Interviewer: The target is a DUF4258 domain-containing protein from Pseudomonadota.

Target sequence: MSNIVALDLTCANAKQLIAEIAKDSARVFYTTHAEKRMKERKITRSQVQRCLLHGKITEGPYRDIHGKWCLTLETFSAGEPVAVVAALDKDSDGSMIIIITSY

Starting binder: NEEGEEEEELLEDYEKFYQKYMRFQMIMRSLQRMIAKLILMLKNATSEKEKEKYAKRIAMLIEEMPEETEEFLKELEKFEKKQ

Computed backbone of the complex, before any changes:
Amino acid sequence: MSNIVALDLTCANAKQLIAEIAKDSARVFYTTHAEKRMKERKITRSQVQRCLLHGKITEGPYRDIHGKWCLTLETFSAGEPVAVVAALDKDSDGSMIIIITSY
Amino acid sequence: NEEGEEEEELLEDYEKFYQKYMRFQMIMRSLQRMIAKLILMLKNATSEKEKEKYAKRIAMLIEEMPEETEEFLKELEKFEKKQ
Repeated sequence: MSNIVALDLTCANAKQLIAEIAKDSARVFYTTHAEKRMKERKITRSQVQRCLLHGKITEGPYRDIHGKWCLTLETFSAGEPVAVVAALDKDSDGSMIIIITSY
Repeated sequence: NEEGEEEEELLEDYEKFYQKYMRFQMIMRSLQRMIAKLILMLKNATSEKEKEKYAKRIAMLIEEMPEETEEFLKELEKFEKKQ
């Protein structure tokens, strides 16, 4: 947390941090919006987790006013592109990833 | 404890709305990027099955754009009335 130069968060640093958090799928949380869209598009949580672990950042990272980092990652899953829009947050148990939506 | 408490509440209201706006903007840009990528894949597809698959995904995402916009407009309306 205090070990990061927040103004210089690079795509590589953000990608590494996301991959570290996503190793524990219990630290990946889904909004109601994300769950609805994933069901409609038949996107699985496994596809989202693979995108978090191996995807490339295509939007952001942007810091909002509350200091949360928001970004989009993309990867290929079974020969198709998958995109995940996510935010980084914290709770009492540590860092977490909030899935806002997936395409 | 001073006049700063009132200013802090106004800033929090602006921050909450701005966060919703930032999220909306990011979702729309990400949606547009995915559509652009699917259009390129459709252009390069060699089988009719692939072309149909990409066309259906593109249509689904395009149908989502008005829904996302409408959701945000509701939030803007709420924020405007709260002022």

All structures and binding effects here are computed rather than measured.

The first candidate is R23D+L31Y. What happens?

Designer: Binder R23 rests on target I100, and L31 on target Y103. The calculation disfavors the pair and finds no reliable pose. Tyrosine may crowd Y103, but either substitution could be responsible.

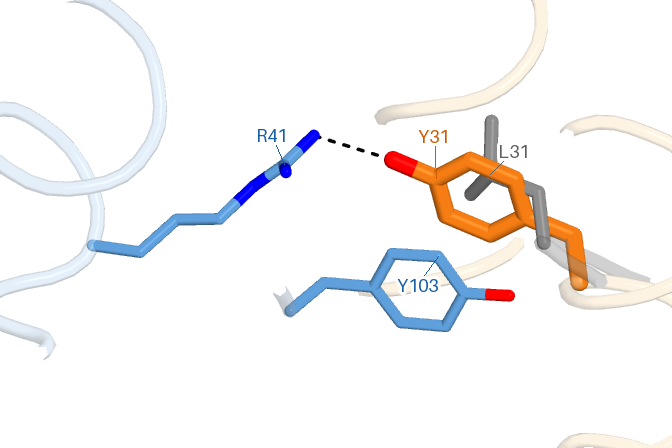
L31Y near target R41 and Y103, with the old side chain gray, the new one orange and target residues blue. In every panel, a dashed line is a polar contact in that particular model; a bond that most other predictions lack is treated as absent in the text.

Interviewer: What about K37R?

Designer: K37, in the binder's first helix, forms a salt bridge with target E74 and touches P81. The calculation is indifferent. Arginine keeps both contacts and reaches target F76, so either positive side chain seems adequate.

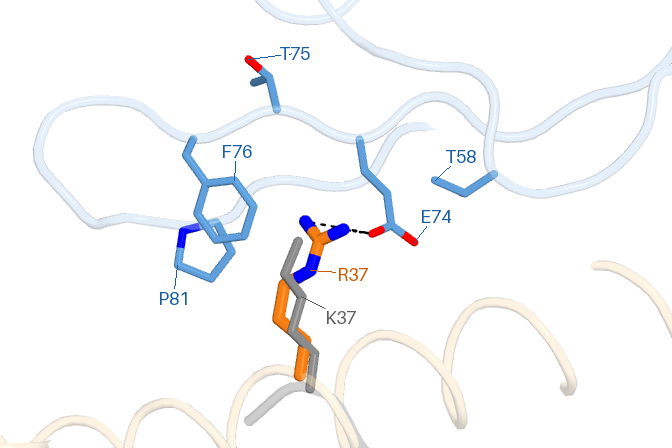
K37R with target E74, F76 and P81.

Interviewer: And K53H, in the second helix?

Designer: The lysine makes a salt bridge with target E80. Histidine is favored and enters the working design. It packs against E80 and hydrogen-bonds to it, suggesting that a compact polar partner suits this glutamate.

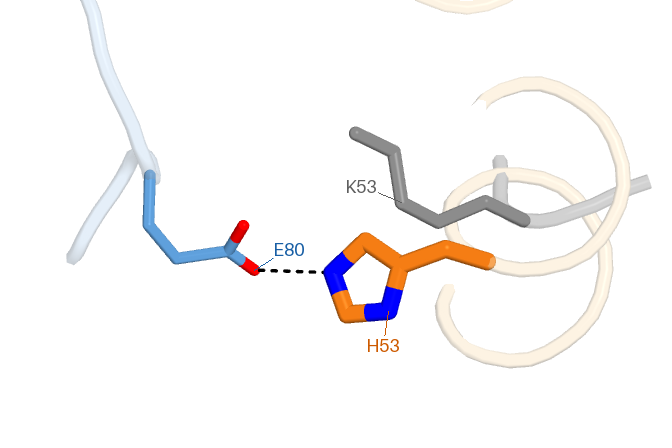
K53H beside target E80.

Interviewer: How does R33F fare?

Designer: In the working design, R33 lies against target T58 and pairs with E74. Phenylalanine is strongly disfavored, with no dependable pose. A nonpolar ring probably suits this acidic patch poorly.

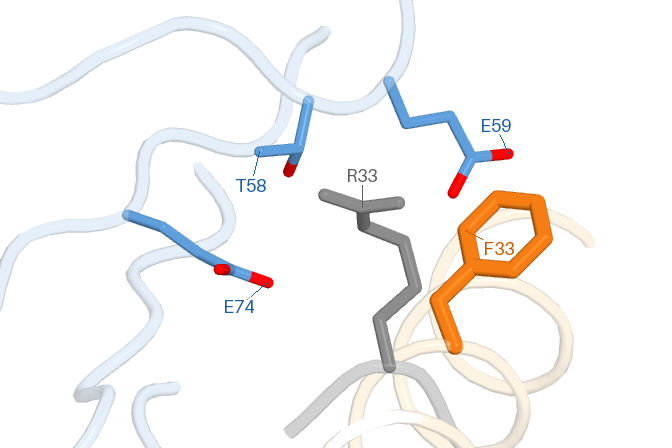
R33F near target T58, E59 and E74.

Interviewer: What does L38F do?

Designer: L38 only grazes target P81. The calculation disfavors the larger residue. It packs against target E80 and P81, but binder R33 loses its salt bridge to E74 and binder R57 its hydrogen bond to the P81 backbone. The ring may displace its neighbors.

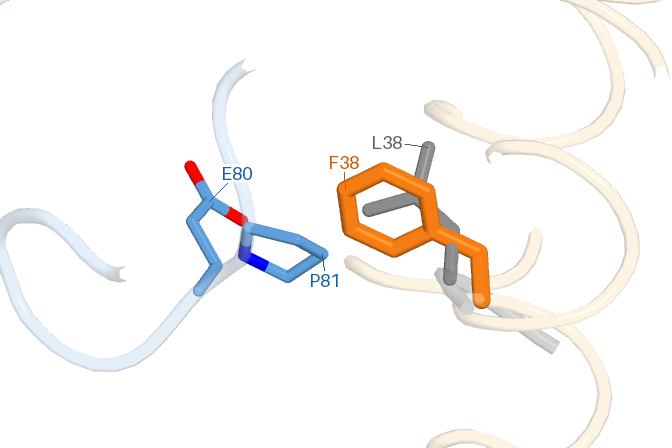
L38F with target E80 and P81.

Interviewer: And R29H?

Designer: R29 lies along target E59 and forms a salt bridge with it. This substitution is disfavored. Histidine hardly reaches E59, probably being too short, and is mostly uncharged.

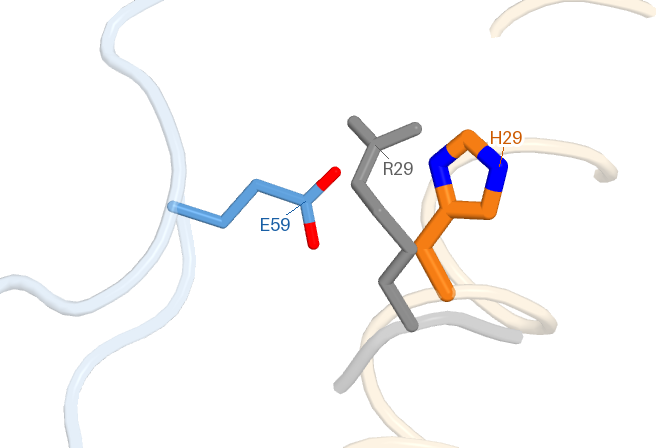
R29H beside target E59.

Interviewer: What about R33K+E71I?

Designer: Binder R33 contacts target T58 and E74, while binder E71 pairs with target R37. Together they are disfavored. Lysine bonds to E59 and the T58 backbone instead, and isoleucine finds no lasting partner. Losing the R37 salt bridge may matter, though the effects cannot be separated.

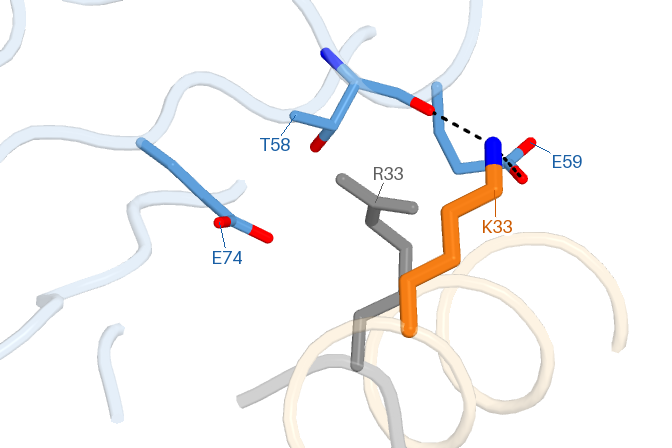
R33K among target T58, E59 and E74.

Interviewer: How about R29P?

Designer: This again replaces the arginine paired with target E59. The calculation strongly disfavors it, and the pose becomes uncertain. Proline removes the charge and probably distorts the first helix too.

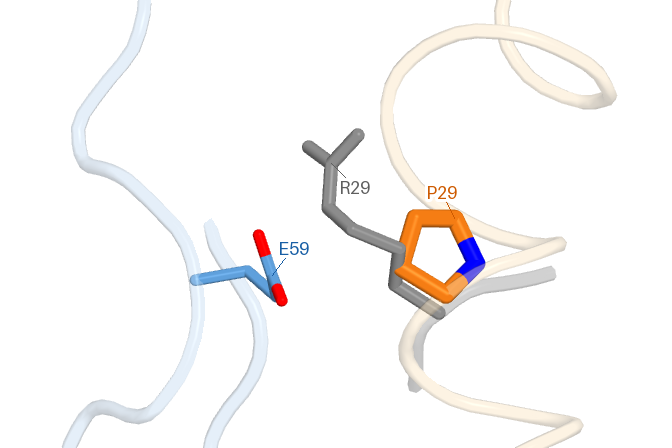
R29P near target E59.

Interviewer: What happens with L31G?

Designer: L31 packs against target Y103 and makes a backbone hydrogen bond with it. Glycine is strongly favored, so it joins H53 in the working design. It scarcely touches Y103, but binder I27, L38 and M41 gain packing on target I100, P81 and G79, respectively. Removing bulk may let the helix settle better along its length.

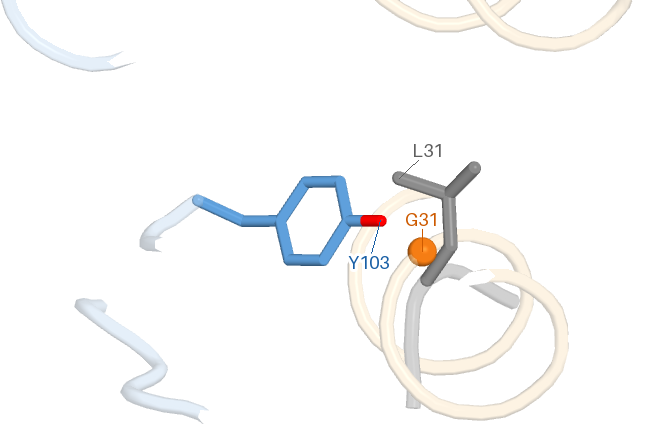
L31G beside target Y103.

Interviewer: And M22F+S30Y?

Designer: Binder M22 touches target D64, while S30 hydrogen-bonds to target T72 and sits against Y103. The pair is heavily disfavored, and no trustworthy pose emerges. Tyrosine may not fit in the serine's space, though neither substitution is isolated.

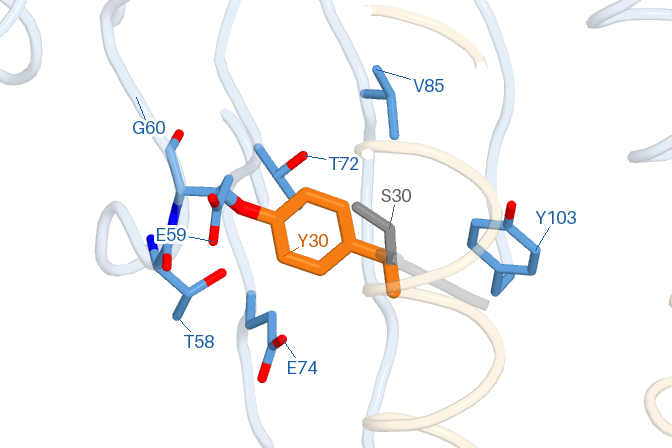
S30Y near target T72, V85 and Y103.

Interviewer: What about M22Y+E67Q?

Designer: M22 rests on target D64, and binder E67 pairs with target R37 while lying near the like-charged E40. The calculation has no real preference. Tyrosine keeps the D64 contact, and glutamine just brushes R37. Lost attraction and relieved repulsion may cancel. Room for a ring at 22 also points toward S30Y as the previous candidate's problem.

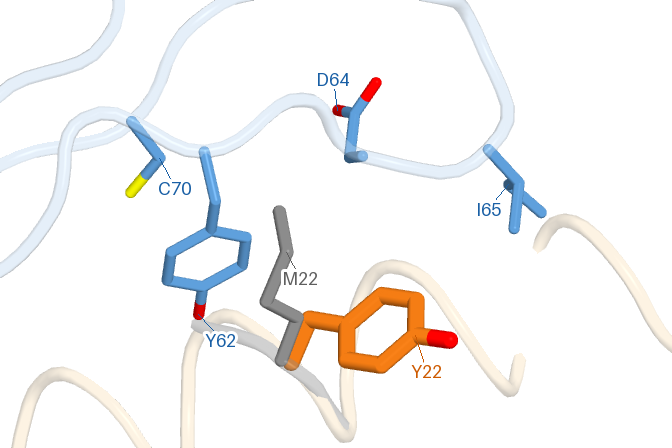
M22Y with target Y62, D64 and I65.

Interviewer: How does R57I+E64Q do?

Designer: Binder R57 forms a salt bridge with target E80 and a hydrogen bond to the P81 backbone. Binder E64 pairs with target R41, close to E40. This candidate is strongly disfavored and lacks a reliable pose. Removing both charges probably loosens the second helix's hold, but their shares are unknown.

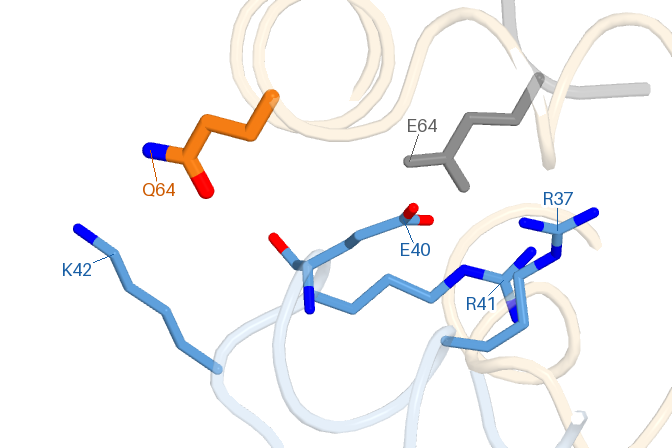
E64Q, laid onto the working design's pose, near target R37, E40 and R41.

Interviewer: And R23I?

Designer: R23 leans on target I100. The substitution is neither favored nor disfavored. Isoleucine touches both I100 and target C70, suggesting that packing here needs no positive charge.

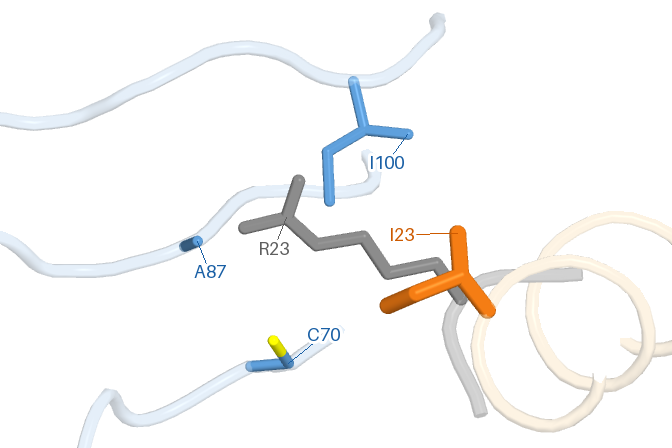
R23I with target C70 and I100.

Interviewer: What does S30M do?

Designer: The serine contacts target T72 and Y103. Methionine is disfavored by the calculation. It reaches target A83 and V85 and keeps Y103, but loses the T72 hydrogen bond. Its bulk may hold the helix away from the target's strands.

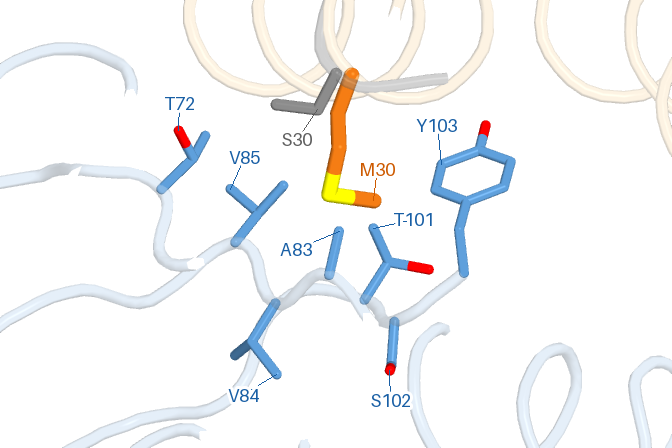
S30M among target T72, A83, V85 and Y103.

Interviewer: How about M34L+L61V?

Designer: Binder M34 spreads over target P81, V82, A83 and Y103, and binder L61 touches target R41 and Y103. The calculation disfavors the combination. Leucine loses V82 and A83, and valine loses R41. Both shorter side chains probably fill this surface less well, though neither is assessed alone.

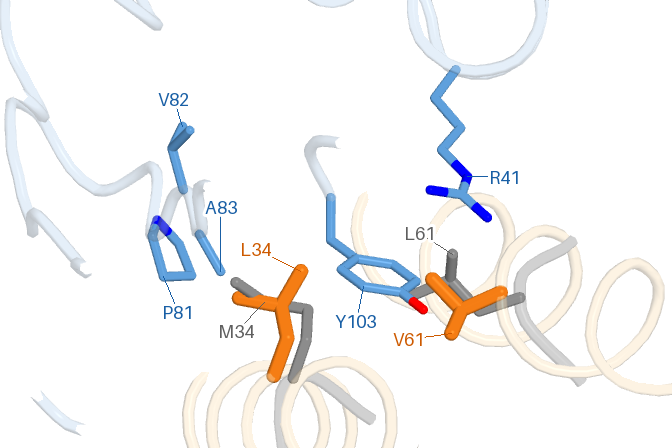
M34L and L61V with target R41, P81, V82, A83 and Y103.

Interviewer: And E15K+S30A?

Designer: Binder E15 rests on target I65, and S30 contacts target T72 and Y103. The pair is favored, and both substitutions enter the working design. Lysine touches I65 and H66, while binder E12 and Y18 gain contacts with that same loop. Alanine keeps Y103 without the T72 hydrogen bond. Neither can take sole credit, but small size seems more important at 30 than that bond.

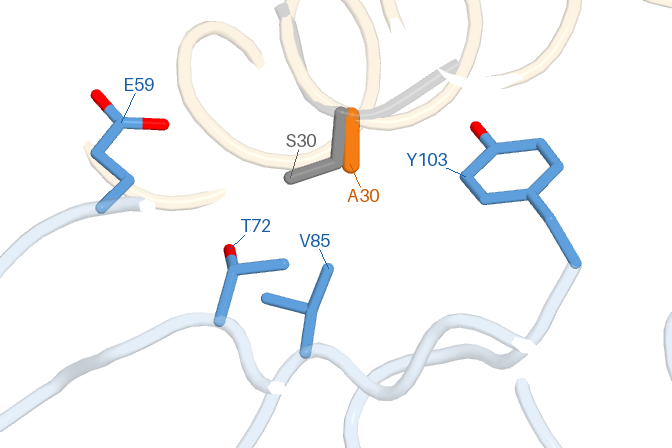
S30A near target T72 and Y103.

Interviewer: What about K16Q+R23Y?

Designer: Binder K16 skims target H66, and R23 lies on target I100. The calculation finds little difference, so the working design stays. Glutamine remains marginal, while tyrosine packs on target C70 and I100 and hydrogen-bonds to D64. The contacts do not explain why this brings no gain.

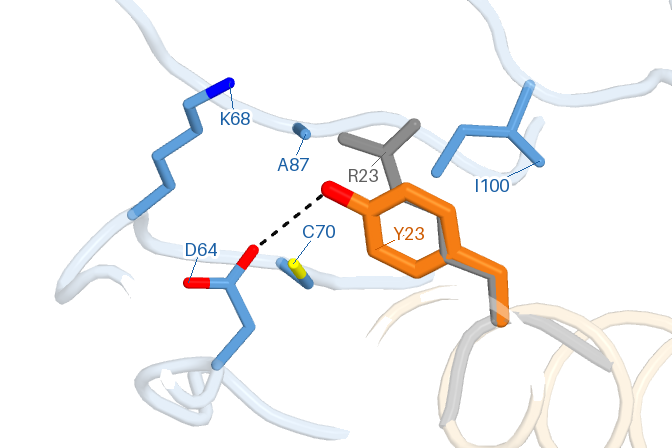
R23Y with target D64, C70 and I100.

Interviewer: Which design is best overall?

Designer: The one carrying E15K+S30A+L31G+K53H. It is strongly favored over the start, with a confidently predicted interface.

Final binder: NEEGEEEEELLEDYKKFYQKYMRFQMIMRAGQRMIAKLILMLKNATSEKEKEHYAKRIAMLIEEMPEETEEFLKELEKFEKKQ

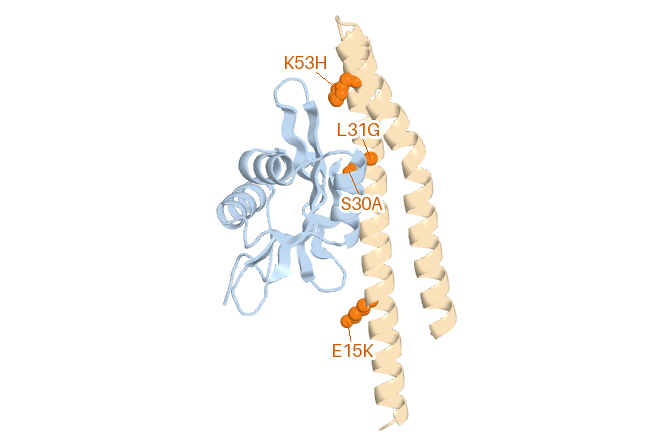
The final complex, with the target pale blue, the binder pale orange and side chains differing from the start as orange spheres.

Interviewer: What does this target want from a binder?

Designer: The predictions favor small residues at binder positions 30 and 31, facing target Y103, surrounded by hydrophobic packing. Binder M26 and I27 cover target C70, V85 and I100, while M34 and L61 flank Y103.

Around that center, they favor complementary polar groups: binder R29 and R33 toward target E59, a positive residue at 37 toward target E74, and H53 and R57 toward target E80. Binder E64 and E71 meet target R41 and R37. Lysine at 15 suits the target's I65 loop, though its evidence, like that for M34, R57, L61, E64 and E71, comes from paired substitutions.

Binder positions 22 and 23 tolerate some variety. The calculations argue against bulk at 30, 31 or 38, proline in the first helix, and giving up the arginines at 29 and 33.